A tyrosine flanked by acidic side chains marked the binding site on the target, a TIGR04197 family type VII secretion effector from Lactobacillaceae. All structures and binding changes described here were computed, not measured.

The target sequence was: MLKTTKSISLSGQSIVNGTQVANFSANINSDNGSSNINSNIMNQTLYDANKAEVRKDLADFNTAVYEVEDQLDAESAAETPAE

The starting design, a 94-residue minibinder, was: SSSSSEDVREFLELLDEVEDILEEMAEEGADPELVEAAREAVAEIKDEAPENIASTRPKMKALMRLAVELPDDPDFVSASVDAIEAWQQAVKDS

Predicted complex (target, then binder):
């Protein structure tokens, strides 16, 4: 029996005054809807001075991941109609 | 690995802070329908999380979408991110 899964990699970054402060990444699978979201602070000094902006970017990234999860769920529902 | 119930307790404490900030936002003129929907989602998550933290995923996603629609407030954004990160850890350890 063939079982397939589809995965989407999403990446983002927080940029403060033209300098990259943090990286965000996620791997989103159609198999279970559970996303693996990671963040990495690239510049601790700028992060400490600009936490509000960087944390807003992270919140926006989480929302973007959830949008992709919903799209995959909708695609899975549309791809399984037979009857 | 850490205790699952301790992770859930930490998450619930962060949700208490989110609720406090939601009440402050309502007093400052935030959309009452959005605030009430967010508070209801928090209440449902708090009720379910001790029994099954992973089952709260749909409500956590709904809460974050509501949080994006509310006024951009650094304290609210920070508390929401803290809660999301604690939730992700609790799910991982469950």
């Amino acid at each position: 029996m063939l079982k397939t899964t589809k995965s989407i990699s999403l990446s983002g970054q927080s940029i403060v005054n033209g300098t990259q402060v943090a990286n965000f990444s996620a791997n989103i699978n159609s198999d279970n809807g559970s996303s693996n979201i990671n963040s990495n602070i690239m510049n601790q000094t700028l992060y400490d001075a600009n936490k509000a902006e960087v944390r807003k970017d992270l919140a926006d990234f989480n929302t973007a991941v959830y949008e992709v999860e919903d799209q995959l769920d909708a695609e899975s529902a549309a791809e399984t109609p037979a009857e | 690995s850490s205790s699952s119930s301790e992770d859930v307790r930490e998450f619930l404490e962060l949700l208490d802070e989110v609720e406090d900030i939601l009440e402050e936002m309502a007093e400052e003129g935030a959309d009452p329908e959005l605030v009430e929907a967010a508070r209801e989602a928090v209440a449902e998550i708090k009720d379910e999380a001790p029994e099954n933290i992973a089952s709260t995923r749909p409500k956590m996603k709904a809460l974050m979408r509501l949080a994006v629609e509310l006024p951009d407030d650094p304290d609210f954004v920070s508390a929401s991110v803290d809660a999301i990160e604690a939730w992700q850890q609790a799910v991982k350890d469950s």

The binder's third helix lay against that tyrosine, Tyr66, and the target's nearby Glu67, Glu69 and Asp70. Its fourth helix covered the target from Arg55 to Asn62.

The first step changed Ser78 to Tyr in the fourth helix, where the serine hydrogen-bonded to the target's Arg55. Edited in this way, the binder was predicted to bind less strongly, and the starting design remained the current lead. No reliable bound arrangement emerged; the aromatic ring was probably too large to stand in for a small hydroxyl.

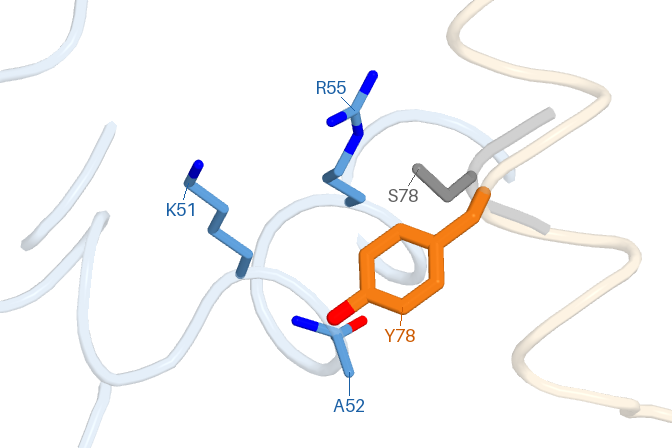
Ser78 to Tyr beside target Lys51, Ala52 and Arg55, with the old side chain gray, the new one orange and target residues blue. Here and below, any dashes link polar atoms that lie close in one sampled model; some don't hold up in repeat predictions, and the text doesn't count them.

The next step changed Val81 to Leu, at a fourth-helix position resting on the target's Arg55, Leu58 and Ala59. Once leucine was introduced, the design became a tighter binder in the model and was adopted as the current lead. Leucine kept the same partners and presumably filled the space among them better. Binder Met64 and Pro74 gained contacts with target Asn62 and Ala52, respectively, while binder Arg57 and Gln88 lost theirs with target Ser34 and Asn62.

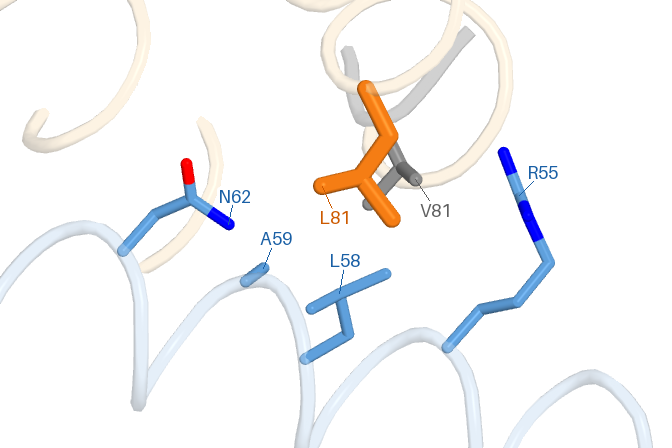
Val81 to Leu among target Arg55, Leu58, Ala59 and Asn62.

Arg57 to Asn was then paired with Leu81 to Lys. The third-helix arginine had formed a salt bridge with target Glu69, and the leucine had occupied the patch around target Leu58. In this variant the predicted interaction was greatly weakened, and no convincing complex formed. Losing the salt bridge or burying a charge could each have been responsible.

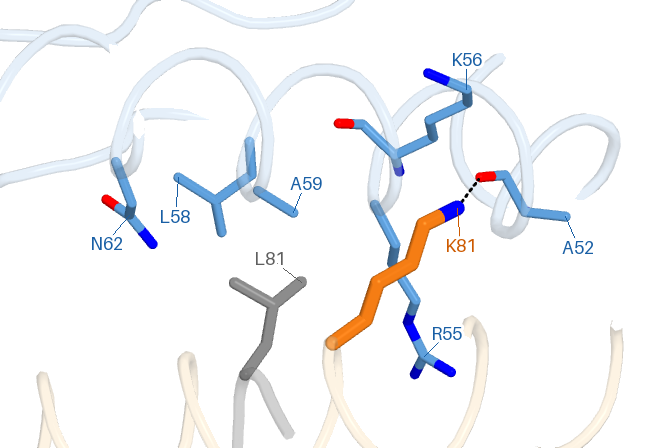
Leu81 to Lys, with target residues including Arg55, Leu58 and Ala59.

Asp20 to Gly altered a first-helix residue that had no lasting contact with the target. With glycine introduced, the computed affinity held roughly steady, and the edit was not kept. Glycine made no contact either, consistent with a position remote from the interface.

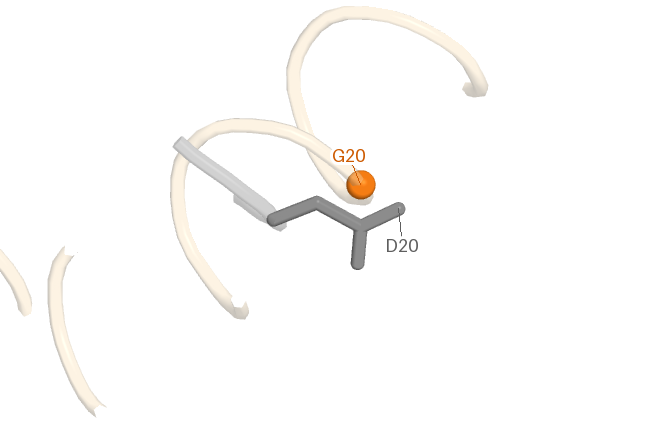
Asp20 to Gly, with no target residue near enough to be drawn.

Pro71 to Arg replaced a residue in the loop between the third and fourth helices, also without a steady partner. What this did to predicted binding was essentially nothing, and the current lead stood. Arginine lay against target Lys56, made a backbone hydrogen bond with it and formed a salt bridge with target Asp60. Binder Val77 lost its hold on that lysine, however, which may have offset the gains.

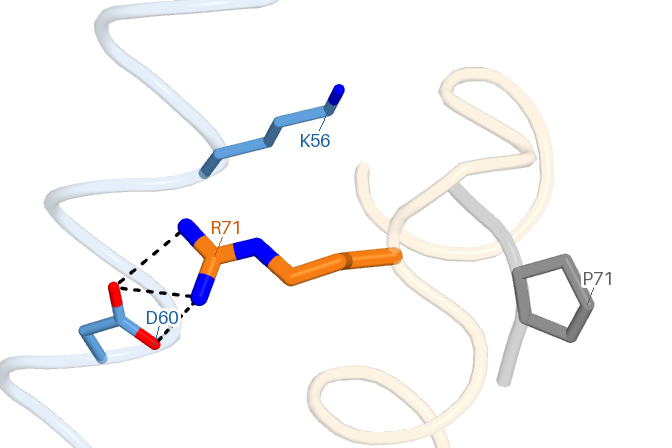
Pro71 to Arg near target Lys56 and Asp60, with the old binder laid onto the new pose.

The following step combined Met64 to Leu, Arg65 to Lys and Ser78 to Gln. On the third helix, methionine had touched target Ala59, Asn62 and Tyr66, and arginine had paired with target Asp70; the serine had hydrogen-bonded to target Arg55. This binder was expected to bind far less avidly than the current lead, and could not be placed with confidence. Each edit preserved broad chemical character, suggesting that shape or reach mattered at one or more of these positions.

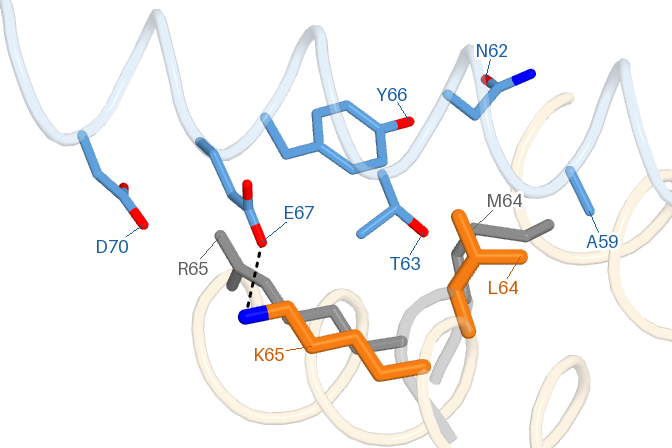
Met64 to Leu and Arg65 to Lys, facing target residues including Asn62, Tyr66 and Asp70.

Leu81 to Pro came with Lys92 to His, replacing the leucine on the target's nonpolar patch and a fourth-helix lysine that only grazed target Asn36. So edited, the binder was predicted to bind much less strongly. No dependable complex was obtained. Proline lacks the amide hydrogen that a helix needs and was the likelier cause, although the edits were not separated.

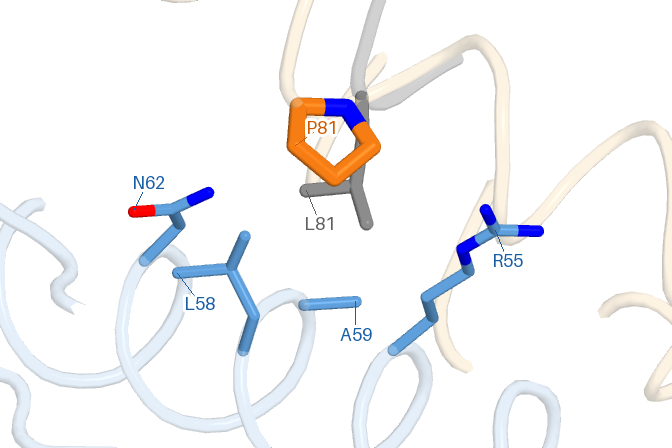
Leu81 to Pro beside target Arg55, Leu58, Ala59 and Asn62.

Arg65 to Phe and Leu81 to Tyr put aromatic rings where the binder had met target Asp70 and the Leu58 patch, respectively. Once both were introduced, the design became a far weaker binder by prediction, with no well-defined placement. Phenylalanine could not replace a salt bridge, and tyrosine may have been too bulky for the space that leucine had filled.

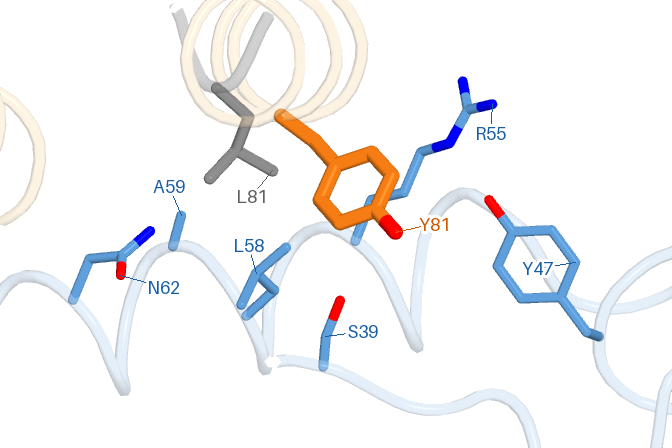
Leu81 to Tyr, with target residues including Tyr47, Arg55, Leu58 and Ala59.

Lys61 to Gly was tried alongside Val77 to Leu. The third-helix lysine had lain against target Tyr66 while bridging to Glu69 and Asp70, and the fourth-helix valine had touched target Lys56. In this variant the modelled interaction was severely weakened, and the binder's position became uncertain. Glycine removed a well-matched charge and may have loosened the helix, though crowding by the larger leucine could not be excluded.

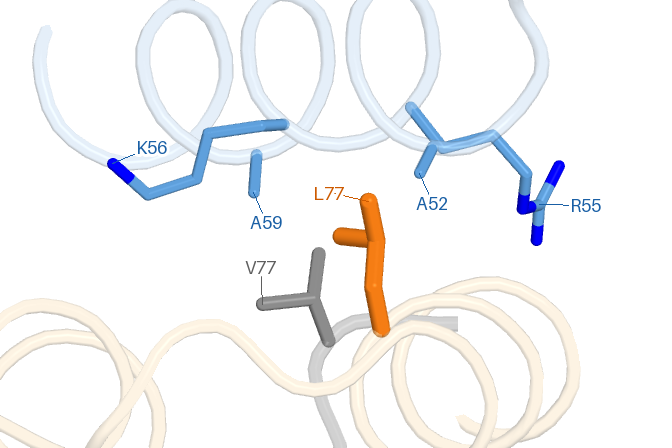
Val77 to Leu near target Ala52, Arg55, Lys56 and Ala59, with the variant laid onto the earlier design's pose.

Pro74 to Asn and Ile84 to Lys both fell in the fourth helix, where proline had rested on target Ala52 and isoleucine had brushed target Asn62 and Tyr66. With the pair introduced, predicted affinity stayed about level, and neither was retained. Lys84 packed against and hydrogen-bonded to target Asn62, and binder Gln88 reached target Asn36 and the Ile37 backbone. Asn74 found no steady partner, so gains and losses may have cancelled.

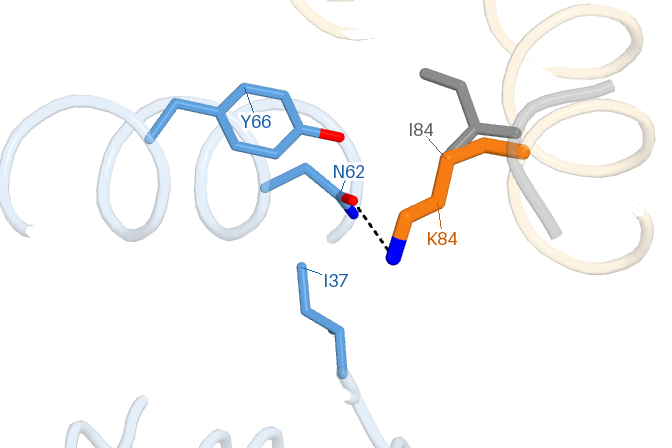
Ile84 to Lys beside target Ile37, Asn62 and Tyr66.

Pro71 to Arg then returned with Ile84 to Ser, replacing the unengaged loop proline and the isoleucine at the edge of target Asn62 and Tyr66. Their effect on computed binding was to improve it, and the variant became the current lead. Ser84 hydrogen-bonded to target Tyr66, and binder Gln88 to the backbone of target Ile37. Arg71 only skimmed target Lys56, and binder Pro74 and Val77 lost their packing. Since the arginine alone had made little difference, the serine probably supplied the gain, by itself or in concert with it.

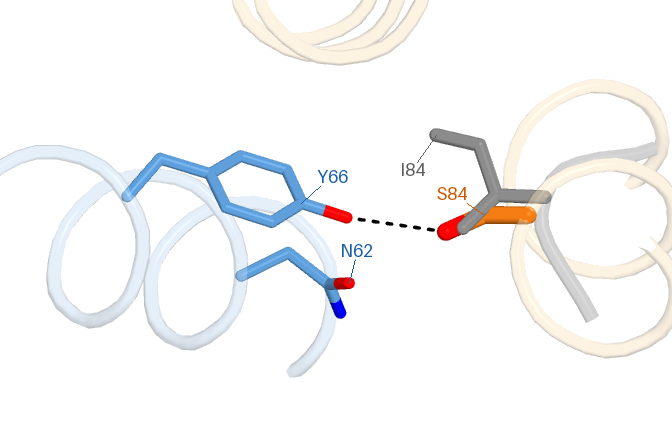
Ile84 to Ser beside target Asn62 and Tyr66.

Lys61 to Glu, Arg71 to Lys and Ser84 to Gln followed together. The lysine had by now been pairing with target Glu69, Asp70 and Asp73, the arginine had grazed target Lys56, and the serine had bonded to target Tyr66. The resulting binder was expected to bind much less avidly than the current lead, and no trustworthy complex emerged. Repulsion between Glu61 and the target's acidic cluster was the most plausible cause, though the other edits may have contributed.

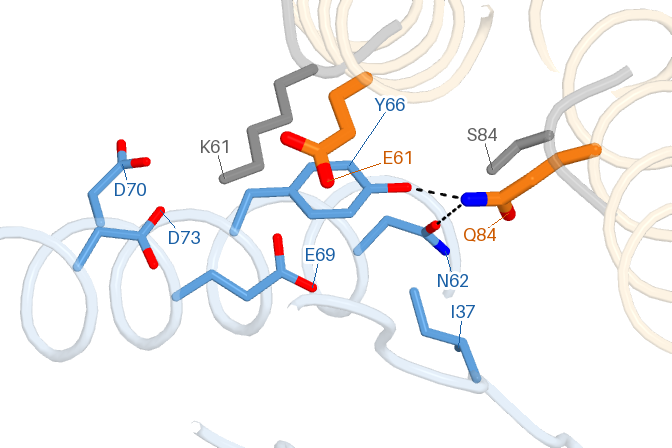
Lys61 to Glu and Ser84 to Gln, with target residues including Tyr66, Glu69, Asp70 and Asp73.

Another step joined Arg65 to Gly, Ser78 to Thr and Glu85 to Lys. The arginine had engaged target Thr63, Glu67 and Asp70, and the serine target Arg55, while the fourth-helix glutamate had no regular partner. Edited thus, the binder was predicted to bind far less strongly. It shifted on the target, leaving Gly65 and Thr78 scarcely in contact and Lys85 unengaged. Binder Arg57 gained contacts, but the salt bridges from binder Lys61 to target Glu69 and from binder Asp82 to target Arg55 broke, suggesting that both helices had been unsettled.

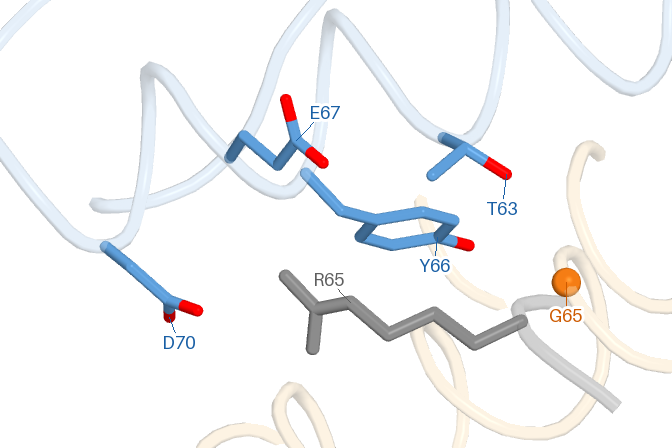
Arg65 to Gly opposite target Thr63, Tyr66, Glu67 and Asp70.

Glu23 to Asp and Glu28 to Lys, at first-helix positions free of the target, accompanied Pro74 to Asp, where proline had only just reached target Ala52. Once these were introduced, the design became a tighter binder in the model, and all three passed into the current lead. Asp74 lay against target Ala52 and formed a salt bridge with target Lys56, which also gained a backbone hydrogen bond with binder Arg71 and packing from binder Val77. The first-helix residues still touched nothing, so the new charge pair was the likeliest explanation, though it was never tested alone.

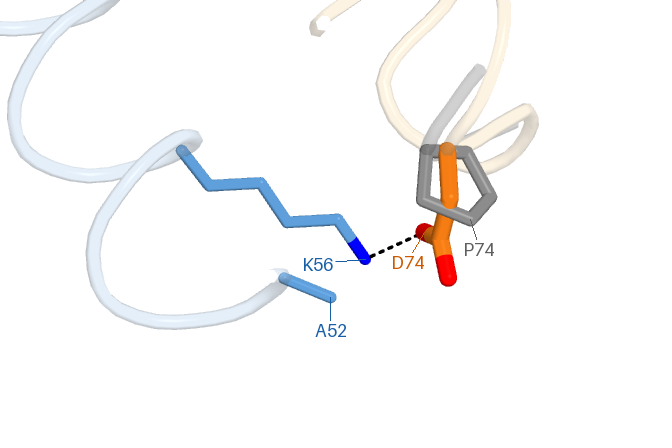
Pro74 to Asp beside target Ala52 and Lys56.

Ser2 to Leu, Pro50 to Arg and Ser80 to Val altered the binder's amino-terminal loop, second helix and fourth helix, all at positions without steady target contact. In this variant the predicted interaction was essentially preserved, and the current lead was unchanged. The new side chains were equally unengaged, which probably explained the indifference.

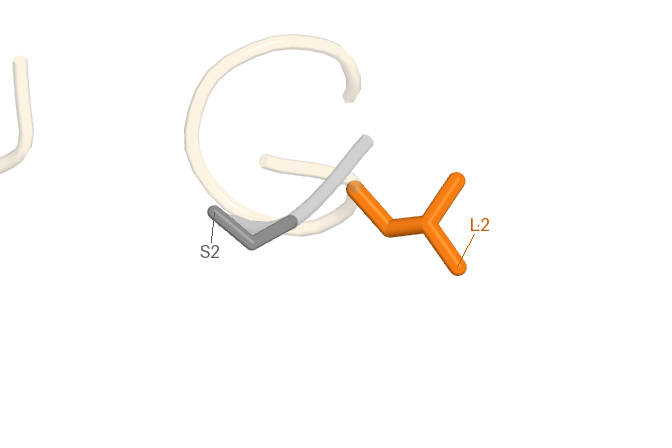
Ser2 to Leu, with no target residue close enough to appear.

Arg65 to Asp was combined with Leu81 to Val. The arginine had touched target Thr63 and paired with Asp70, and the leucine had covered target Arg55, Leu58 and Ala59. With both introduced, the computed affinity fell. Asp65 hardly reached target Thr63, Val81 no longer met target Arg55, and binder Lys61, Val68 and Gln88 lost contacts, although binder Arg57 gained some. An acid facing acids was probably unfavorable, and valine had already fared worse than leucine in the earlier direct comparison.

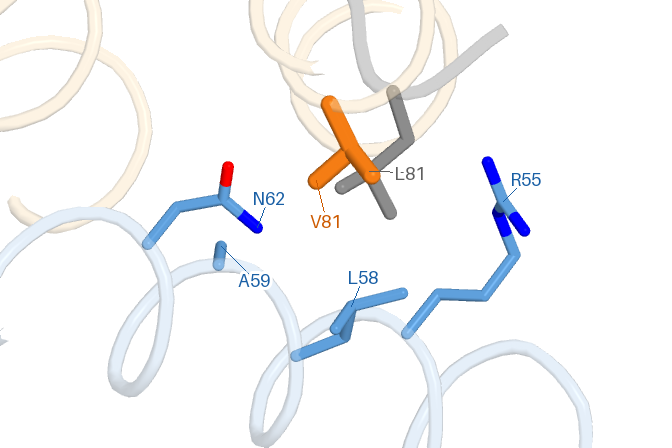
Leu81 to Val among target Arg55, Leu58, Ala59 and Asn62.

Ser5 to Arg and Ala62 to Arg replaced first- and third-helix residues that had no persistent contact with the target. They did almost nothing to predicted binding and were not carried forward. Neither arginine found a partner, suggesting that added positive charge was of little use unless it pointed at the target's acids.

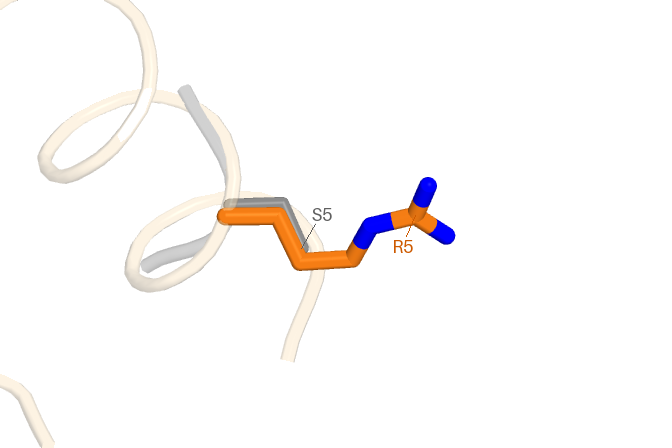
Ser5 to Arg, with no target residue within drawing distance.

Arg71 to Glu reversed the charge of the loop residue, which in the current lead made a backbone hydrogen bond with target Lys56 and a salt bridge with target Asp60. This binder was expected to bind less avidly than the current lead, and was set aside. Glu71 sat close to target Asp60, so an attraction had probably become a repulsion.

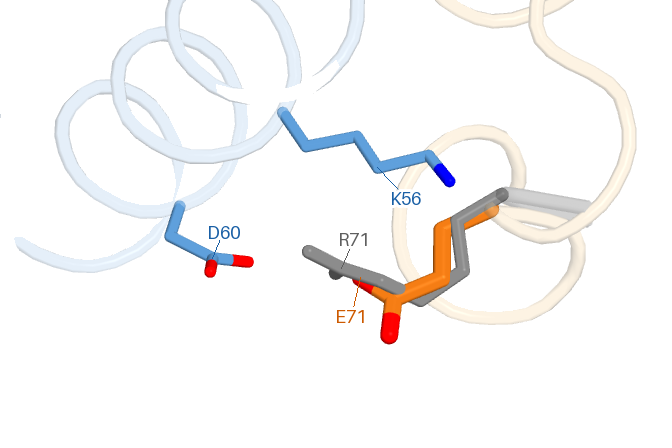
Arg71 to Glu near target Lys56 and Asp60.

The best design overall carried Glu23 to Asp, Glu28 to Lys, Pro71 to Arg, Pro74 to Asp, Val81 to Leu and Ile84 to Ser. It was predicted to bind far better than the starting design, through a confidently modelled interface.

Its sequence was: SSSSSEDVREFLELLDEVEDILDEMAEKGADPELVEAAREAVAEIKDEAPENIASTRPKMKALMRLAVELRDDDDFVSASLDASEAWQQAVKDS

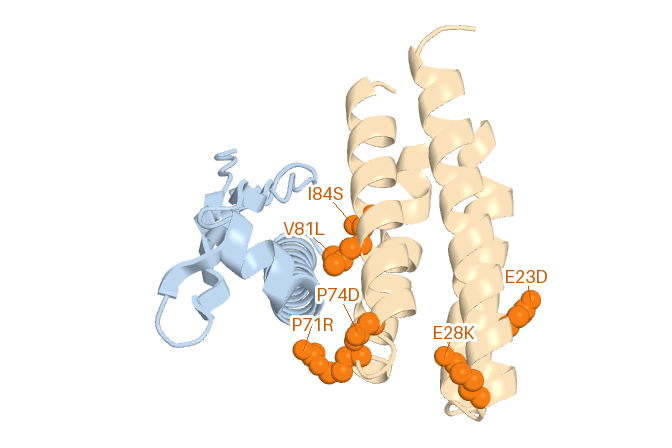
The whole final complex, with the target pale blue, the binder pale orange and side chains that differ from the start as orange spheres.

Taken together, the predictions favored a binder whose charges complemented the target's around a nonpolar center. Binder Arg57, Lys61 and Arg65 faced the target's Glu69 and Asp70, and binder Arg71 met target Asp60, while binder Asp74 and Asp82 answered target Lys56 and Arg55. Between these regions, binder Met64, Val68, Val77 and Leu81 packed along the target helix, with leucine preferred to valine at position 81. Small hydroxyl side chains appeared to suit binder positions 78 and 84, although the bond from Ser84 to target Tyr66 was not evident in the final complex, and binder Gln88 held the backbone of target Ile37.

The predictions disfavored an acid at binder position 71 and tyrosine at 78. With less certainty, since these edits came in combination, they also argued against acids or glycine at 61 and 65, and against lysine, proline or tyrosine at 81. Steps confined to residues that stayed clear of the target changed little; what the model rewarded was a close aliphatic fit beside the target's Leu58 and Ala59, flanked by charges opposite to the target's own.